Tuning a minibinder against a Hymenobacter STAS/SEC14 domain-containing protein

The target is a STAS/SEC14 domain-containing protein from Hymenobacter, or possibly one domain of it: MHRIQLQHIGSMCDAHGNRLVELYYAPTRELLHVEWFGNITGREVIYVAQEFLKVQKQLNISVLLNDKSHATGDWTESMEWLEFDWLPQVLLEGLRAVAYVFSPDAGTHYASRDFSERVARHIPIRLFYDVPSASKWLNSQVRFNPNTGHGFAAQA

The starting design is an 85-residue minibinder: DDDDDDDDDEEKEELIKELREEFARIFARAKKEREKLREFRRRRKENGDDDEDSDEVEKEYERRVQRLLEMLLDILALVREVREQ

Predicted structure:
């Protein structure tokens, strides 16, 4: 339901062949939806984040819906790398906002909450407990679509 | 000259290229400073250095790393301005 207008563009598996993420792309919204599954680790977060950078260099992605609502685990060890390695690179490639989606389970989101608080002055980033709310907020973050007619971004 | 519109696009791409090169230089420096901070933290943990002098040295490394991140973000703001012109 919440993936209407989303194109499935790929999947990634963990080292055991189990589903790790599903990737969905909405080109008119410049949105990538990363849906996580299983008990994930910090190394797997880094692995997927590196693939995000590759995808971002090939596709126009300005907002990320980082959906960990089906995931458990502890990815605290990845947060410093995300802040100092990943974040500057994805911002350079055009990322403008991030929405996290969590289940209400304790402990699955506070590492990402700590990351969000530290980087909030550099990028709009918010935490949600449902995809529709996150998606709606991300729509408000894709500002001044090149087709808006401001004269310097007009398209033929 | 009506052909100046094509020159403007080439000028924008050249400026973005130069900004990306400056980004790469600052990013490499930031990674090196992060490695220094990580090594300082590791040695501090091994030695049990919990005093205020060690706290202040660590905070100075953290401030240097943070300043470099802010420089990267400044470059990114310029890239966005050029792309949106």

The site is a mostly helical patch on the target. F84, P88, L91 and L92 form a hydrophobic strip, bordered by acidic E80, E83, D85 and E93, with Q89, R96 and H122 nearby. The binder lays two helices across it. The structures and binding effects described here, however plausible, are computed and have not been measured. Each mutant is built on and compared with the current lead, the best design so far.

We begin in binder helix 1 with R34->Q. The arginine rests against target F84 and forms a salt bridge with target D85. In the prediction, the mutation appears to impair binding, so the starting design stays the lead. The mutant has no reliably modelled placement on the target, but a neutral glutamine cannot keep the salt bridge, which may be the cost.

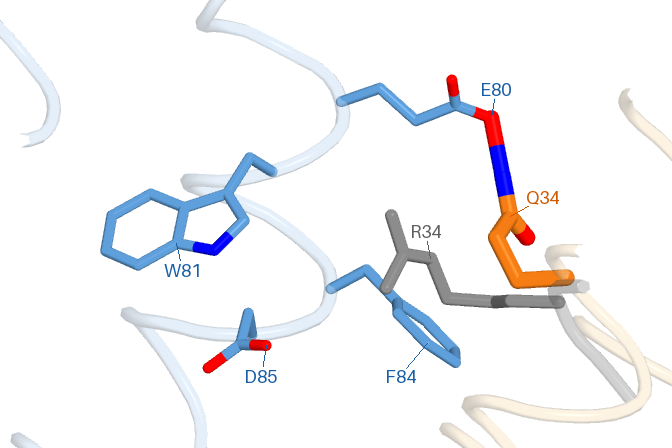
R34->Q beside target E80, W81, F84 and D85, with the old side chain gray, the new one orange and target residues blue. Here and below, any dashes link polar atoms that lie close in one sampled model; the description keeps to bonds found in a majority of the models.

A30->Q changes a helix 1 alanine that has no consistent contact with the target. Its predicted effect on binding is a large improvement, and this mutant becomes the current lead. Q30 reaches target F84, and binder L69 picks up target P88. The longer side chain probably fills space beside the aromatic ring that alanine leaves empty.

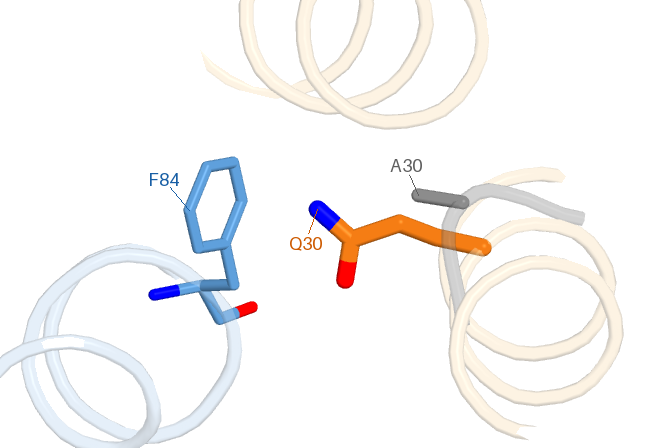
A30->Q beside target F84.

R34->L puts a hydrophobic residue in place of the arginine that meets target F84 and D85. Predicted binding drops sharply, and R34 stays. No dependable bound arrangement emerges. Leucine could in principle lie against a phenylalanine, so the result suggests that greasy contact alone is not enough here.

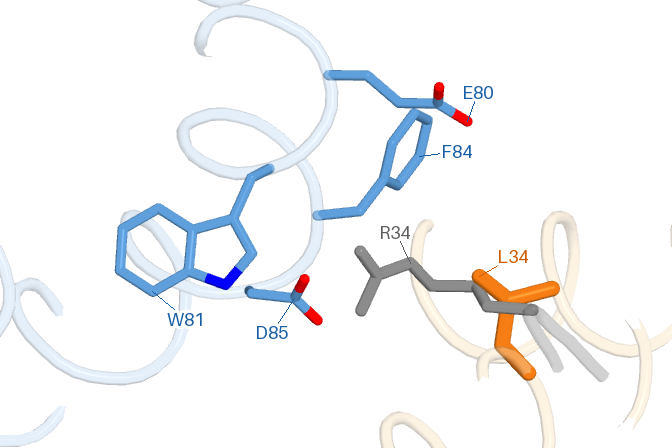
R34->L beside target E80, W81, F84 and D85.

In binder helix 2, R80->V removes a positive charge that sits close to another, target R96. The mutation is predicted to be roughly binding-neutral and is not kept. Valine only grazes R96. Any relief from repulsion may be small, or offset by the loss of arginine's reach.

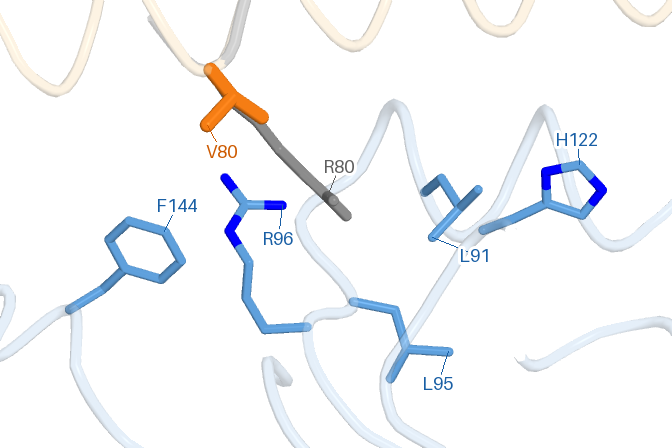
R80->V beside target L91, L95, R96, H122 and F144.

R34->E reverses the charge of the binder residue that lies on target F84 and pairs with D85. With this change, the binder is expected to hold the target far more loosely, and the lead is unchanged. The modelled complex is too uncertain to read, but repulsion between glutamate and D85 is a likely cause.

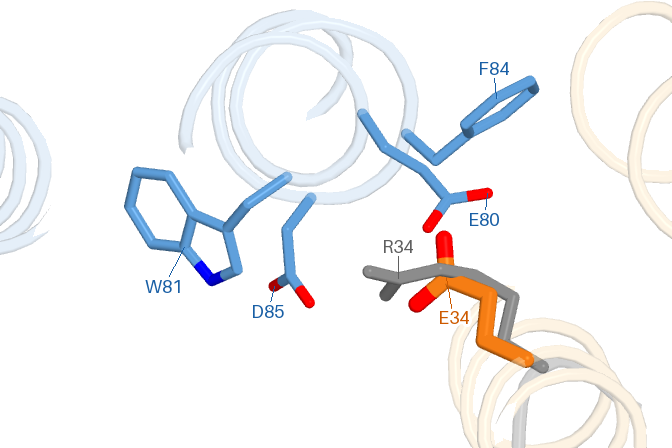
R34->E beside target E80, W81, F84 and D85.

E70->Y replaces a helix 2 glutamate that just brushes target R121. The computed effect is about neutral for binding, so E70 remains. The tyrosine does settle against target R121 and H122, a reminder that added contact need not bring a predicted gain.

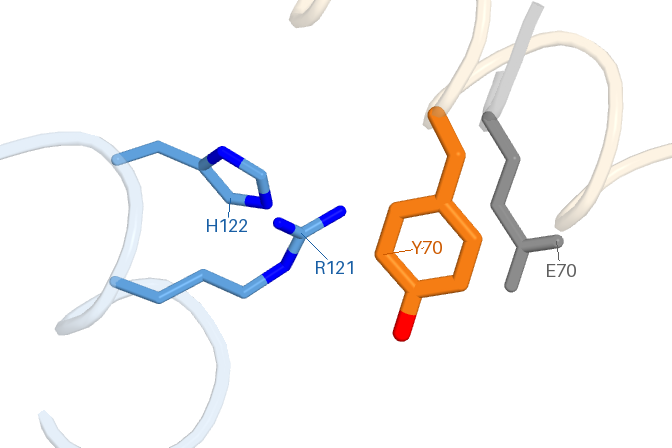
E70->Y beside target R121 and H122.

F27->E swaps out a helix 1 ring that lies against target D85 and Q89. The mutation appears to impair modelled binding severely and is dropped. There is no trustworthy pose to inspect. Presumably the binder loses a broad packing surface while bringing a negative charge up to D85.

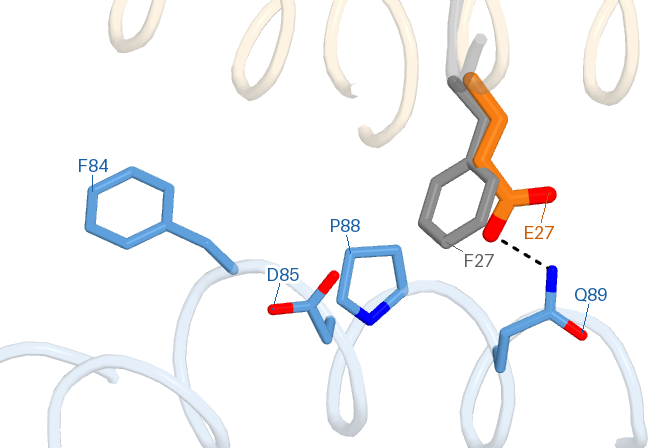
F27->E beside target F84, D85, P88 and Q89.

One turn away, F23->M alters the binder residue covering target P88 and L92. Judged against the current lead, the effect is a reduction in predicted binding, and F23 stays. Methionine keeps L92 but loses P88, perhaps because a flexible chain covers proline less well than a flat ring does. Elsewhere, binder R20 and R41 lose their salt bridges to target E93 and E80, while binder R34 gains one to E80 and binder L73 reaches P88.

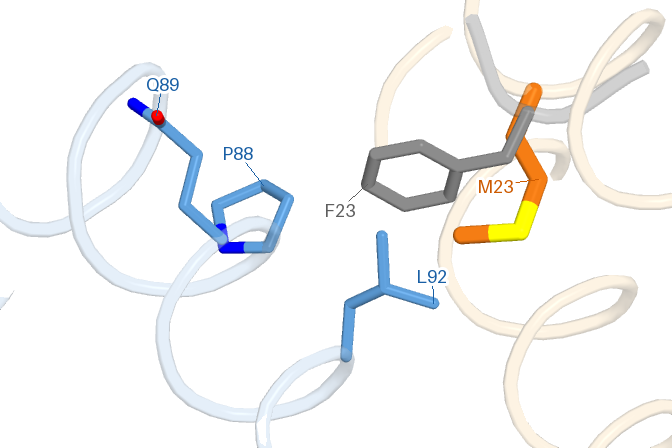
F23->M beside target P88, Q89 and L92.

R38->K/Q66->R changes both binder helices. R38, in helix 1, has no lasting target contact, and Q66, in helix 2, only skims target F84. Predicted binding rises, and both mutations join the lead. K38 still makes no regular contact, whereas R66 lies against F84 and forms a salt bridge with target E83. That pairing suits an aromatic residue with an acidic neighbor, but neither mutation is tested alone, so the credit cannot be assigned.

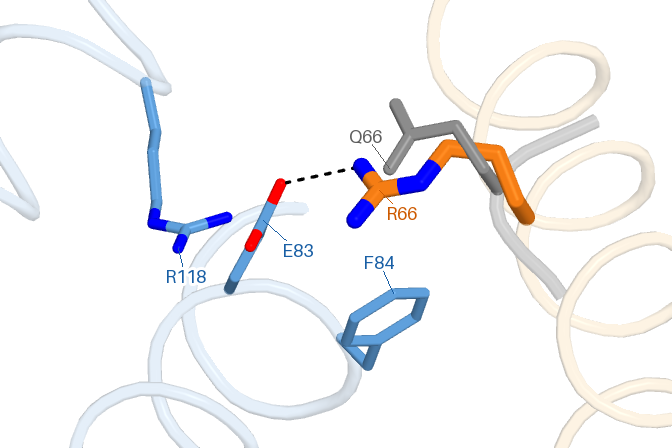
Q66->R beside target E83, F84 and R118.

L69->V shortens a helix 2 side chain that spans target F84 and P88. For this binder, the mutation hinders predicted binding and is set aside. Valine touches only F84, and binder L76 also loses its contact with P88, although binder Q30 gains a hydrogen bond to the F84 backbone. Valine seems too short to cover this part of the strip.

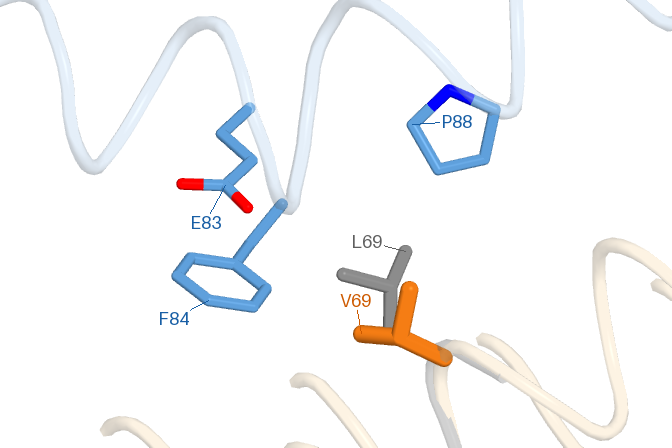
L69->V beside target E83, F84 and P88.

R20->N replaces a helix 1 arginine that leans on target L92, hydrogen-bonds to its backbone and pairs with target E93. The mutant is expected to bind about as before, and the lead keeps R20. Asparagine scarcely reaches L92, so the contacts do not explain the result. Possibly these interactions are exposed to water and worth little.

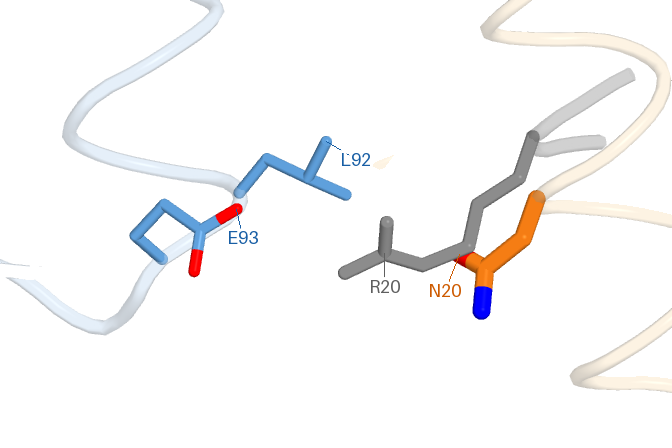
R20->N beside target L92 and E93.

R34->E is now tried on the lead carrying K38 and R66, where R34 still meets target F84 and D85. The computed effect is unfavorable for binding, and the arginine is retained. This time the model places E34 close to D85, supporting the idea that like charges repel here.

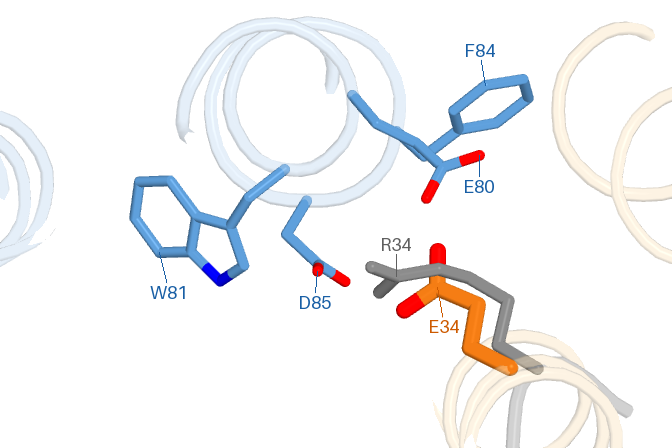
R34->E beside target E80, W81, F84 and D85.

F23->M is also repeated on this lead, again replacing the ring over target P88 and L92. It appears to impair predicted binding and is not adopted. Methionine again loses P88, and binder R20 loses target E93. New contacts from binder R34, E70 and L73 to target E80, H122 and P88, respectively, seem not to compensate.

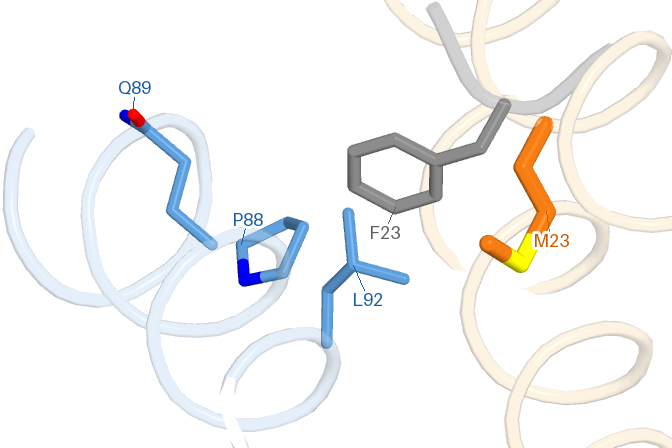
F23->M beside target P88, Q89 and L92.

L69->H puts a polar ring in place of the binder leucine touching target F84 and P88. The predicted effect on binding is an improvement, making this the current lead. Histidine keeps both contacts and adds target E83, while binder R34 now also packs against target D85. Taken with the valine result, this suggests that reach and shape matter more than hydrophobicity at this position.

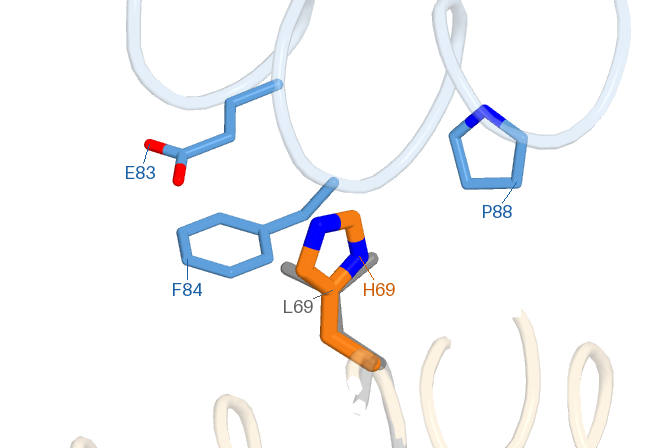
L69->H beside target E83, F84 and P88.

L76->V trims a helix 2 residue that contacts target P88, L91 and L92. Modelled binding rises, and the mutation is kept. Valine holds L91 and L92 but gives up P88. Meanwhile binder F23, L73 and V79 gain contacts with target Q89, P88 and L92, respectively. A smaller side chain may let its neighbors settle closer.

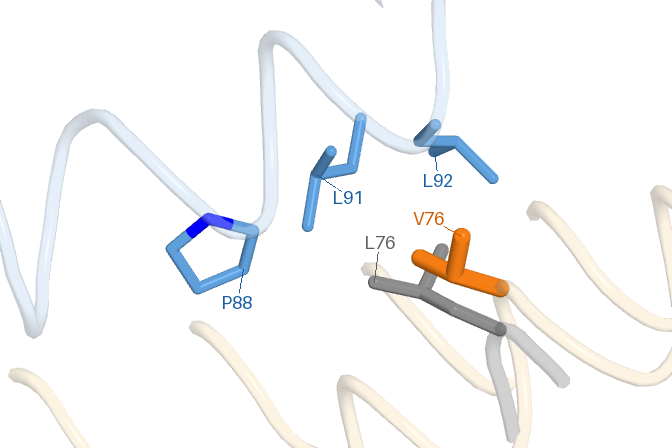
L76->V beside target P88, L91 and L92.

The best design carries A30->Q/R38->K/Q66->R/L69->H/L76->V and is predicted to bind far better than the start, with a confidently modelled interface: DDDDDDDDDEEKEELIKELREEFARIFARQKKEREKLKEFRRRRKENGDDDEDSDEVEKEYERRVRRLHEMLLDIVALVREVREQ

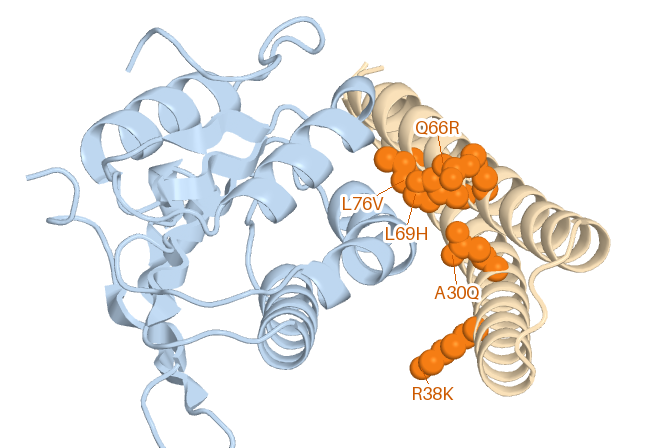
The final complex, with the target pale blue, the binder pale orange and side chains that differ from the start as orange spheres.

For this target, the predictions favor a binder that covers the strip from F84 to L92 and offers positive charge near D85. On binder helix 1, that means phenylalanines at 23 and 27 and arginine at 34. Glutamine at 30 is strongly favored over alanine, though its contact with target F84 is not among the steady ones in the final model.

On binder helix 2, they favor histidine at 69 and a compact valine at 76, among hydrophobic V65, L72, L73 and V79. Arginine at 66 is supported only together with lysine at 38, and in the final model it keeps target F84 without the E83 salt bridge. The changes tried at binder positions 20, 70 and 80 make little predicted difference. The ones to avoid are glutamate at 27 or 34, a neutral glutamine or leucine at 34, and methionine at 23 or valine at 69, both of which fall short of target P88.